Designing an antibody Fv against a bacterial helix-turn-helix regulator

The site posed an awkward chemical problem: two helices rich in glutamines and charged side chains, joined by a short loop, offered little hydrophobic surface. Polar groups like these are well solvated by water, so a binder has to replace the hydrogen bonds it displaces. The target was a bacterial helix-turn-helix transcriptional regulator, possibly one domain of it, and the binder was an antibody Fv. Structures and outcomes alike were computed, with each effect judged by comparing predicted interfaces rather than by measurement.

Target sequence: MARINAKALHEQAMRDDPEYRREYEALEEEYNLVEAMLDARQQAGLTQAQVAERMGVKQPVVAKMEGGKSNVSLDTLKRYAKATGTKIKVEFTRV

Starting design: VH: EVQLVESGGGLVQPKGSLKLSCATSGFTLRKSAMHWVRQAPGKDLEWVARISNINFKSATYYAASVKDRITISRDDSQSMLYLEMNSLRSEDTAMYYCVRLGFDDDDTPEIFWGQGTTLTVSS VL: EIQMTQTTSSLSASLGDRVTISCRASQDVYKSVNWYQQQPDGAVKLLIYYSYSLGSGVPSRFSGSGSGTDYSLTITNLEQEDIATYFCQQYYSPVWTFGGGTKLEIK

Computed backbone of the complex, before any changes:
Amino acid sequence: MARINAKALHEQAMRDDPEYRREYEALEEEYNLVEAMLDARQQAGLTQAQVAERMGVKQPVVAKMEGGKSNVSLDTLKRYAKATGTKIKVEFTRV
Amino acid sequence: EVQLVESGGGLVQPKGSLKLSCATSGFTLRKSAMHWVRQAPGKDLEWVARISNINFKSATYYAASVKDRITISRDDSQSMLYLEMNSLRSEDTAMYYCVRLGFDDDDTPEIFWGQGTTLTVSS
Amino acid sequence: EIQMTQTTSSLSASLGDRVTISCRASQDVYKSVNWYQQQPDGAVKLLIYYSYSLGSGVPSRFSGSGSGTDYSLTITNLEQEDIATYFCQQYYSPVWTFGGGTKLEIK
């Protein structure tokens, strides 16, 4: 099945499917982190392979971090930030 | 297709001011790092300024030679990058290039250069 | 600010030759070095990124190497279109710096 308009399908599921909504909201923070990591890397002009080289890991490790499928430790995230020349800032906000 | 078109160059008297423009298309400006690079006649390429994307709060960086006299900025709604230059000196005479760091679909870096606009500071 | 030094300001070579252009950084730049070709009309093109990787559409007769502070660009089988000035550039810092350039002429 081709998902040509994935954004529209996502928005419909968020409205109409409570199980989809719960699953998405559980992952929203990971998606925000993944986007920030991608931006940090690309603003530094680096490929995934080049970030991996600086981190001392293989490129698929960086790909998994950026795909949102792995549970990234704080130490690993700090090393990613160092490799991309960035610094991590974290805020907790009230719900 | 990515396009970068500089304008606003010309002849300016010393201590004058000028604002260079770069019209951009083919990419989302607010999500890009943008640079200005200049080249005096017969001289080396000299990096001038950078503005980071909006996720890095559009942080700006300047070469030491131009710090405090030059401001880089952008208007995301009009897809325009700017370089405002004050207190111009003869050593600011150069071709000024708008430069974008981007990535293609294969995550390969691409550096796009405009064709440049010439600023001449009279003596 | 990180200094990039190209000690050779000009080179003369024959068609079909191999040339190597050197670039030295004032500190380790961790392979974050690009090479650019500037045509006589002023047009600039990315040749090499991250010390050794070919830019999009760049012929394989161009190659780059280096790490730490020492970097080089090699051009083999020189062609007429290779008449240009070649610049190295570090992007390890958000403050970019360029080498002084090497003008290549073909006899």

H: and L: mark the binder's heavy and light chains, and residues without a prefix belong to the target. Numbering is sequential along each chain. Each candidate was built on the best design so far and compared with it.

The first candidate combined L:p.Tyr30Arg in CDR-L1 with L:p.Tyr50Trp in CDR-L2, and the prediction was essentially unchanged. The backbone of L:Tyr30 had hydrogen-bonded to Arg54, while L:Tyr50 had packed against Leu46 and Gln50 and hydrogen-bonded to Glu53. The candidate could not be placed reliably, leaving its contacts unknown, and the starting design was kept.

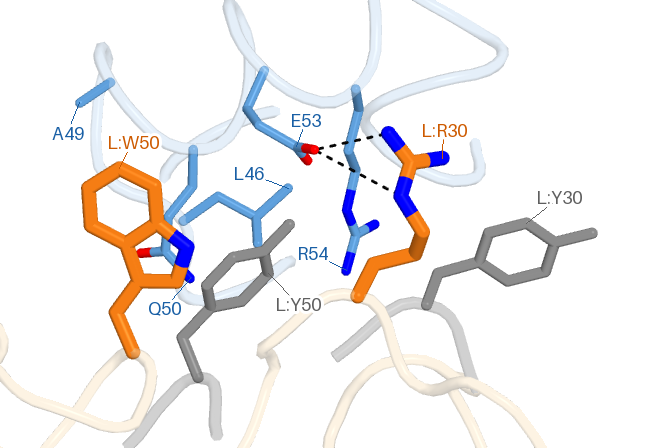
L:p.Tyr50Trp and L:p.Tyr30Arg near Leu46, Gln50, Glu53 and Arg54, with old side chains gray, new ones orange and target residues blue. Throughout, dashed lines are the polar contacts of just the one model drawn; some don't hold up in repeat predictions, and the text doesn't count them.

H:p.Asn53Asp in CDR-H2 and H:p.Leu101Val in CDR-H3 gave a predicted loss and were dropped. H:Asn53 had rested on Gln43 and bonded to it through its backbone, and H:Leu101 had covered Gly45. A new carboxylate near Asp39 or a shorter reach toward the glycine could have been costly, but no dependable pose supported either idea.

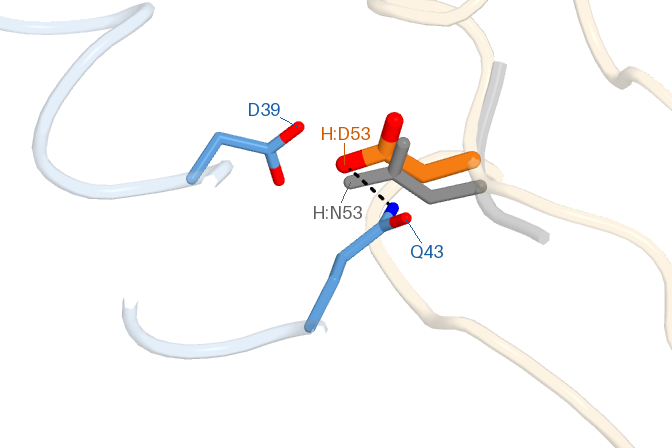
H:p.Asn53Asp with Asp39 and Gln43.

H:p.Ser32Glu, H:p.Pro109Ser and L:p.Lys31Pro also came out as a predicted loss. Beforehand, H:Ser32 had grazed Gln43, H:Pro109 had lain against Thr47, and L:Lys31 had formed a salt bridge with Glu53. Proline cannot supply that charge, a plausible cost, although the new pose was too uncertain to interpret. None was retained.

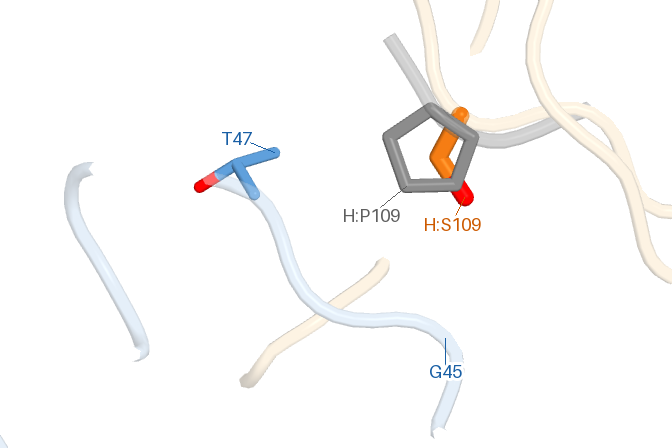
H:p.Pro109Ser laid onto the earlier design's pose, with Gly45 and Thr47.

Pairing H:p.Arg50Tyr with H:p.Ser52Tyr in CDR-H2 made no appreciable predicted difference. H:Arg50 had donated a hydrogen bond to the backbone of Gln43, which H:Ser52 only brushed. The model could not say with confidence where the two rings went, and the starting design stayed in place.

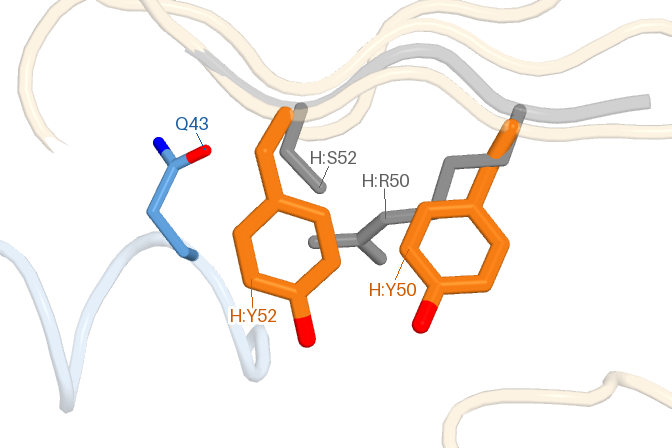
H:p.Arg50Tyr and H:p.Ser52Tyr beside Gln43.

H:p.Phe103Ile, H:p.Pro109Leu and L:p.Tyr92Glu produced a predicted gain and became the best design so far. In CDR-H3, H:Ile103 kept the phenylalanine's packing on Gln42, Gly45 and Leu46, while H:Leu109 lay on Gly45 rather than Thr47. Glycine has no side chain, so aliphatic groups can approach its backbone closely. In CDR-L3, L:Glu92 turned a marginal contact with Arg54 into a salt bridge. Elsewhere, H:Lys31 paired with Glu35, H:Asn53 added a hydrogen bond to Gln43, and H:Asp107 packed on Gln48. No single substitution could be credited.

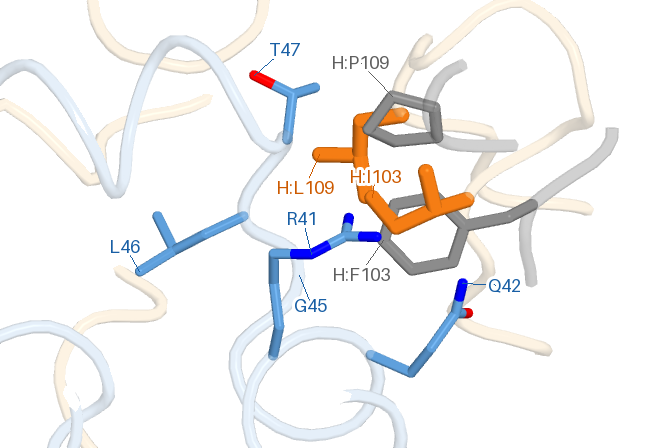
H:p.Phe103Ile and H:p.Pro109Leu with Arg41, Gln42, Gly45, Leu46 and Thr47.

Two CDR-L1 substitutions, L:p.Tyr30Ile and L:p.Ser32Ala, brought a further predicted gain and were carried forward. L:Ile30 preserved the backbone hydrogen bond to Arg54 and added packing against it, whereas L:Ala32 gave up the serine's bond to that residue. Arginine has a hydrocarbon stem, and covering it may have been worth more than the lost hydroxyl.

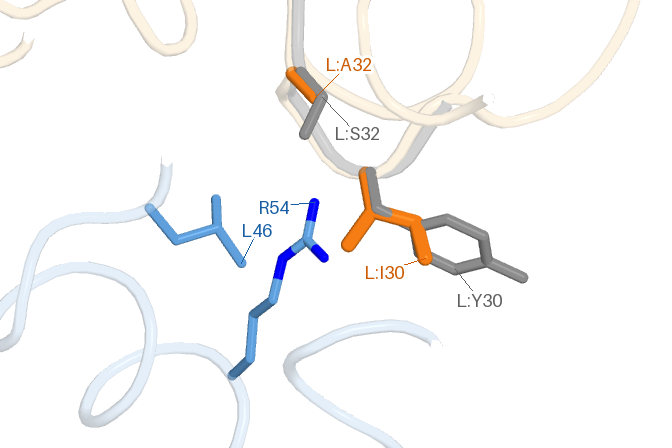
L:p.Tyr30Ile and L:p.Ser32Ala with Leu46 and Arg54.

A candidate carrying H:p.Ala33Ile, H:p.Asp106Ser and L:p.Pro94Val showed a predicted loss and was set aside. H:Ile33 in CDR-H1 packed on Gln43, which alanine had scarcely reached; the other two positions had no stable target contact before or after. H:Arg50 and H:Asn55 gained hydrogen bonds, but H:Lys31 lost Glu35, and H:Asn53 lost its packing and backbone bond with Gln43. These mixed changes did not identify a cause.

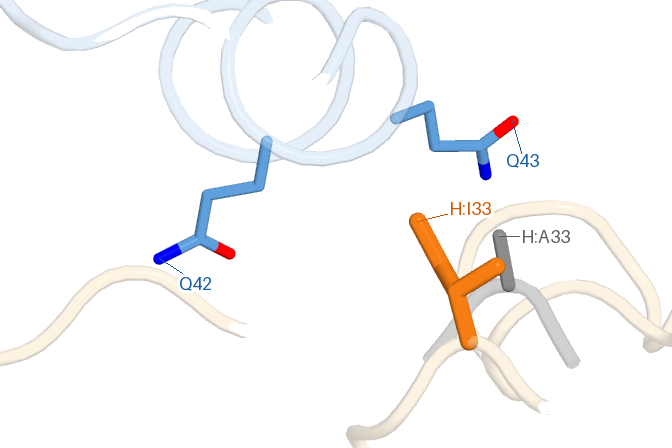
H:p.Ala33Ile next to Gln42 and Gln43.

With L:p.Tyr50Ile and L:p.Tyr52His in CDR-L2, the predicted loss was large, and neither was kept. Both tyrosines had hydrogen-bonded to Glu53, and L:Tyr50 had also bonded to Arg54 while lying across Leu46 and Gln50. Isoleucine has no polar group and histidine has a shorter reach, so this network probably suffered, though no reliable pose emerged to show it.

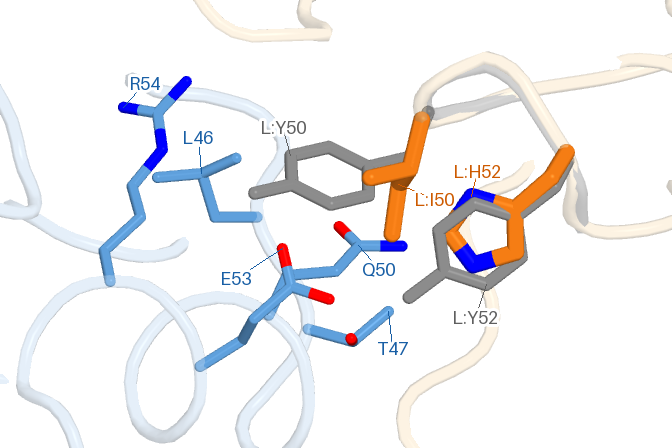
L:p.Tyr50Ile and L:p.Tyr52His laid onto the earlier design's pose, with Leu46, Thr47, Gln50, Glu53 and Arg54.

H:p.Asn55Val, H:p.Phe56Tyr and H:p.Thr108Ser led to a predicted loss and were discarded. In CDR-H2, H:Val55 still packed on Asp39, and H:Tyr56 kept Asp39, Ala40 and Gln43 but no longer met Thr86. Position H:108 remained at the fringe of Thr47. The H:Lys31 salt bridge disappeared, as did the H:Arg50 bond to the Gln43 backbone and the H:Asn53 backbone bond to Gln43. A nonpolar side chain beside Asp39 may have unsettled this polar patch.

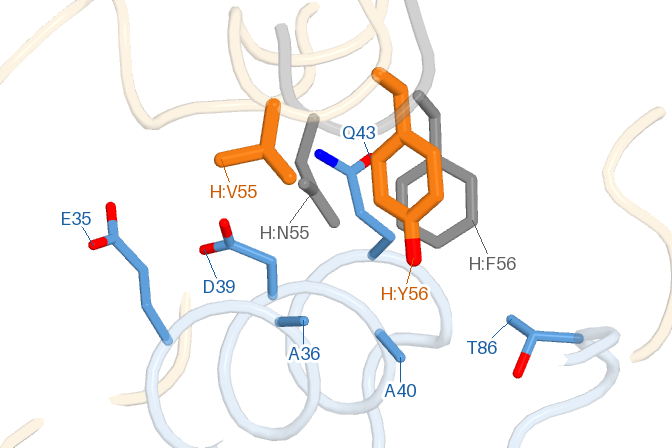
H:p.Phe56Tyr and H:p.Asn55Val with Glu35, Asp39, Ala40, Gln43 and Thr86.

A predicted loss followed H:p.Gly102Gln, H:p.Asp107Thr and L:p.Lys31Asp, so the best design so far stood. H:Asp107 had paired with Arg41, packed on Thr47 and Gln48, and accepted backbone hydrogen bonds from Gln48 and Ala49. Exposed amides at the start of a helix suit a carboxylate, and threonine kept only a faint touch on Thr47. L:Asp31 put a like charge beside Glu53 in place of a salt bridge, while H:Gln102 stayed peripheral to Gln42. H:Asp106 took over Arg41 and H:Asn55 bonded to Asp39, but other contacts with Gln43 and Gly45 fell away. Either charge change could have contributed.

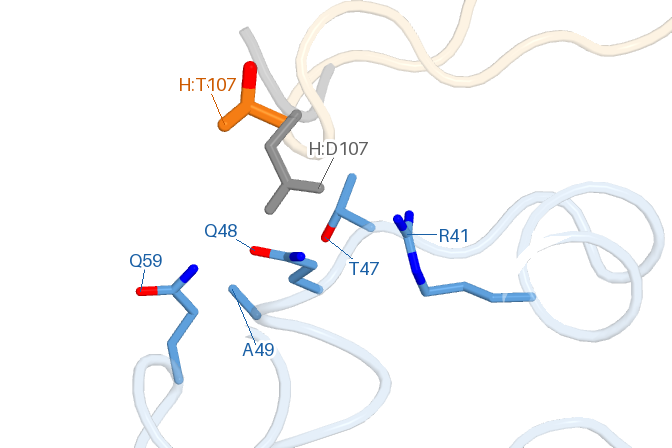
H:p.Asp107Thr with Arg41, Thr47, Gln48 and Ala49.

The combination of H:p.Lys31Arg, H:p.Ala33Glu and L:p.Tyr50Phe incurred a large predicted loss and was not adopted. H:Arg31 formed salt bridges with Asp39 as well as Glu35, but H:Glu33 only skimmed Gln42 and Gln43, and H:Arg50 and H:Asn53 lost contacts with Gln43. L:Phe50 retained the packing on Leu46 and Gln50 without the hydrogen bonds to Glu53 and Arg54. This suggested that a polar group mattered at L:50, consistent with the earlier isoleucine and with tryptophan, which still carries a donor. The substitution was never tested alone, however.

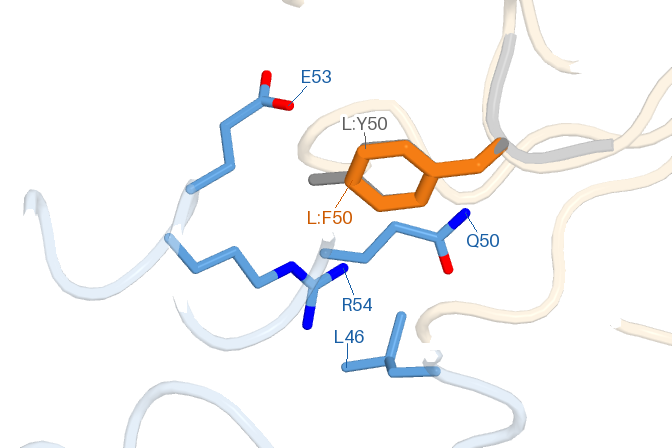
L:p.Tyr50Phe with Leu46, Gln50, Glu53 and Arg54.

H:p.Arg30Ser, H:p.Phe56Pro, H:p.Asp104Ser and L:p.Val95Arg yielded a predicted gain, and all were carried forward. H:Pro56 gave up the phenylalanine's packing on Asp39, Ala40, Gln43 and Thr86, and the other positions had no persistent target contact in either design. The only new interaction was a hydrogen bond from H:Asn53 to Asp39. The contacts did not readily explain the result, although proline may have favored a useful CDR-H2 shape.

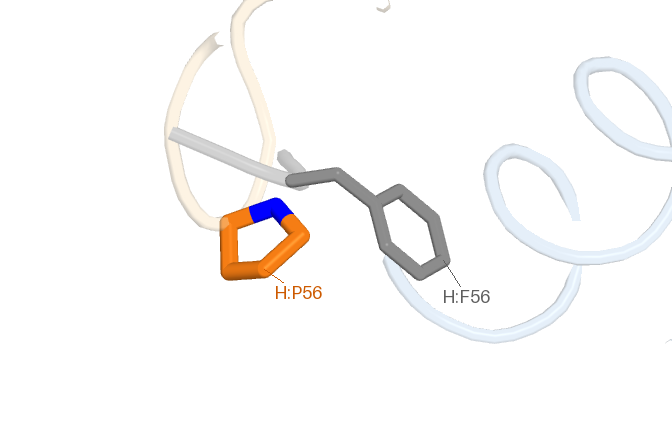
H:p.Phe56Pro with the old binder laid onto the new pose and no target residue close enough to be drawn.

For H:p.Asn55Met with L:p.Tyr91Asn, the outcome was a predicted loss, and both were dropped. Methionine exchanged a hydrogen bond to Asp39 for glancing contacts with Asp39 and Gln43. In CDR-L3, L:Asn91 bonded to the Ala44 backbone instead of covering Gly45, and L:Tyr50 lost its bond to Arg54. The new hydrogen bond apparently did not make up for what was removed.

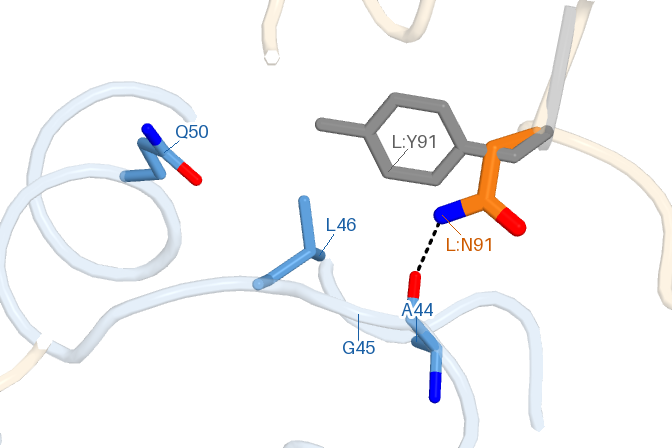
L:p.Tyr91Asn with Ala44, Gly45, Leu46 and Gln50.

H:p.Asn55Arg and L:p.Ser53Gln left the prediction about level and were not retained. H:Arg55 swapped the hydrogen bond with Asp39 for a salt bridge with Glu35, while position L:53 stayed at the edge of Gln50. Taken with the valine and methionine candidates, this suggested that H:55 preferred a side chain able to donate hydrogen bonds to the acidic helix face.

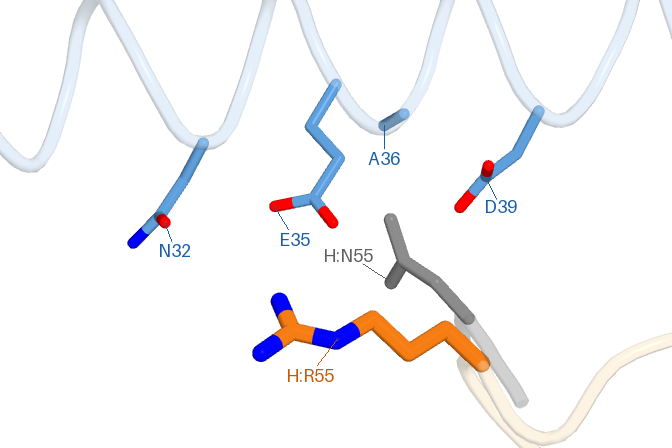
H:p.Asn55Arg with Asn32, Glu35, Ala36 and Asp39.

H:p.Ala33Ile returned alongside H:p.Ser52Asp, giving a predicted gain and a new best design so far. H:Ile33 packed on both Gln42 and Gln43, and H:Asp52 packed on Gln43 where serine had hydrogen-bonded. H:Lys31 traded its Glu35 salt bridge for a backbone bond to Gln42, and L:Tyr50 added packing on Glu53, while H:Asn53 and H:Ile103 stopped packing on Gln43 and Gln42, respectively. Since the same isoleucine had appeared in a predicted loss, its value probably depended on the accompanying residues.

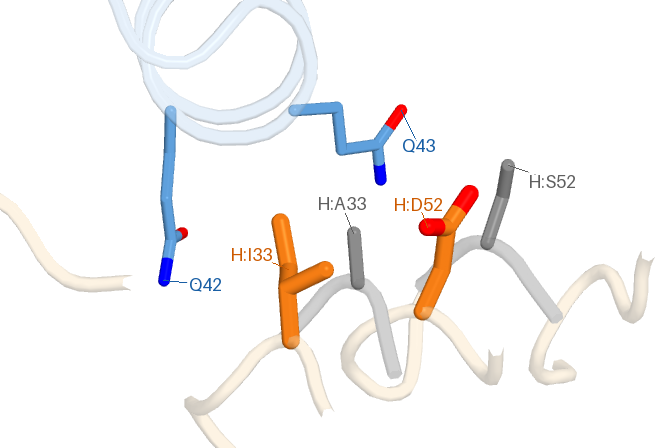
H:p.Ala33Ile and H:p.Ser52Asp with Gln42 and Gln43.

H:p.Ile33Leu, H:p.Leu101Ile and H:p.Leu109Tyr resulted in a predicted loss and were left out. H:Leu33 still lay on both glutamines and H:Tyr109 still met Gly45, but H:Ile101 lost its hold on that glycine. H:Ile103 also left Gly45, and L:Tyr50 stopped packing on Glu53. As with the earlier valine, branching close to the backbone at H:101 may have fitted the loop less well than leucine.

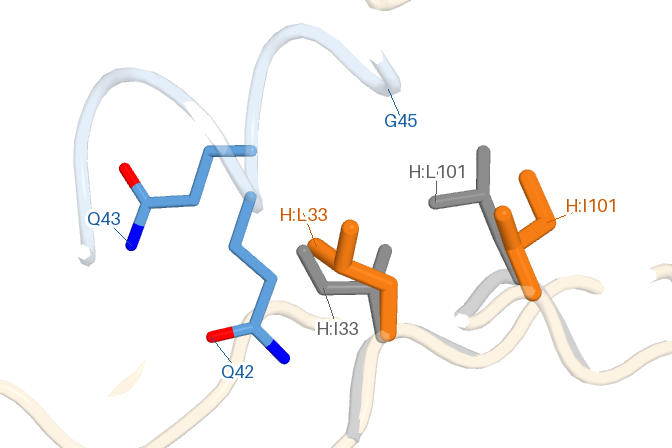
H:p.Ile33Leu and H:p.Leu101Ile with Gln42, Gln43 and Gly45.

The best design overall was the candidate that added H:p.Ala33Ile and H:p.Ser52Asp to the three earlier sets of retained substitutions. It represented a large predicted gain over the start, with a modelled interface of moderate confidence.

Final design: VH: EVQLVESGGGLVQPKGSLKLSCATSGFTLSKSIMHWVRQAPGKDLEWVARIDNINPKSATYYAASVKDRITISRDDSQSMLYLEMNSLRSEDTAMYYCVRLGISDDDTLEIFWGQGTTLTVSS VL: EIQMTQTTSSLSASLGDRVTISCRASQDVIKAVNWYQQQPDGAVKLLIYYSYSLGSGVPSRFSGSGSGTDYSLTITNLEQEDIATYFCQQYESPRWTFGGGTKLEIK

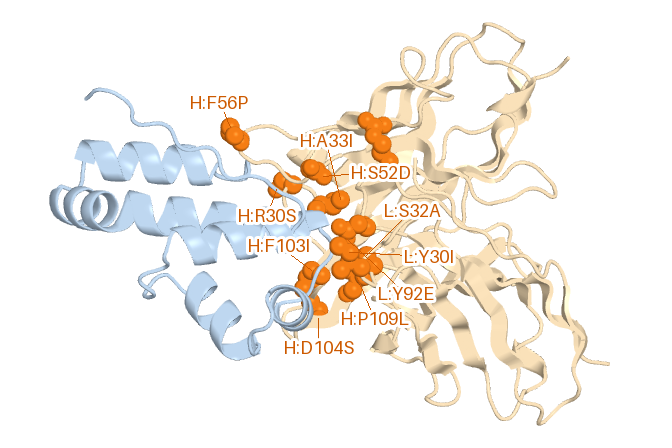
The whole final complex, with the target pale blue, the binder pale orange and side chains that differ from the start as orange spheres.

The predictions favored a hydrophobic center with polar partners on either side, though every substitution was tested in a group. H:Leu101, H:Ile103, H:Leu109 and L:Tyr91 covered the loop around Gly45, and H:Asp107 supplied a carboxylate to the backbone of Gln48 and Ala49. On that helix, Glu53 was best met by a positive charge at L:31 and tyrosine hydroxyls at L:50 and L:52, and Arg54 by an acid at L:92 and aliphatic packing at L:30. On the preceding helix, the favored arrangement had H:Ile33 and H:Asp52 against the glutamines, H:Arg50 bonded to the Gln43 backbone, and hydrogen-bond donors at H:53 and H:55 facing Asp39. An aromatic ring at H:56 appeared dispensable.

The changes to avoid, on these predictions, were nonpolar side chains at L:50 or H:55, an acid at H:53 or H:33, removal of the charge at L:31 or H:107, and valine or isoleucine at H:101 or asparagine at L:91 over the glycine.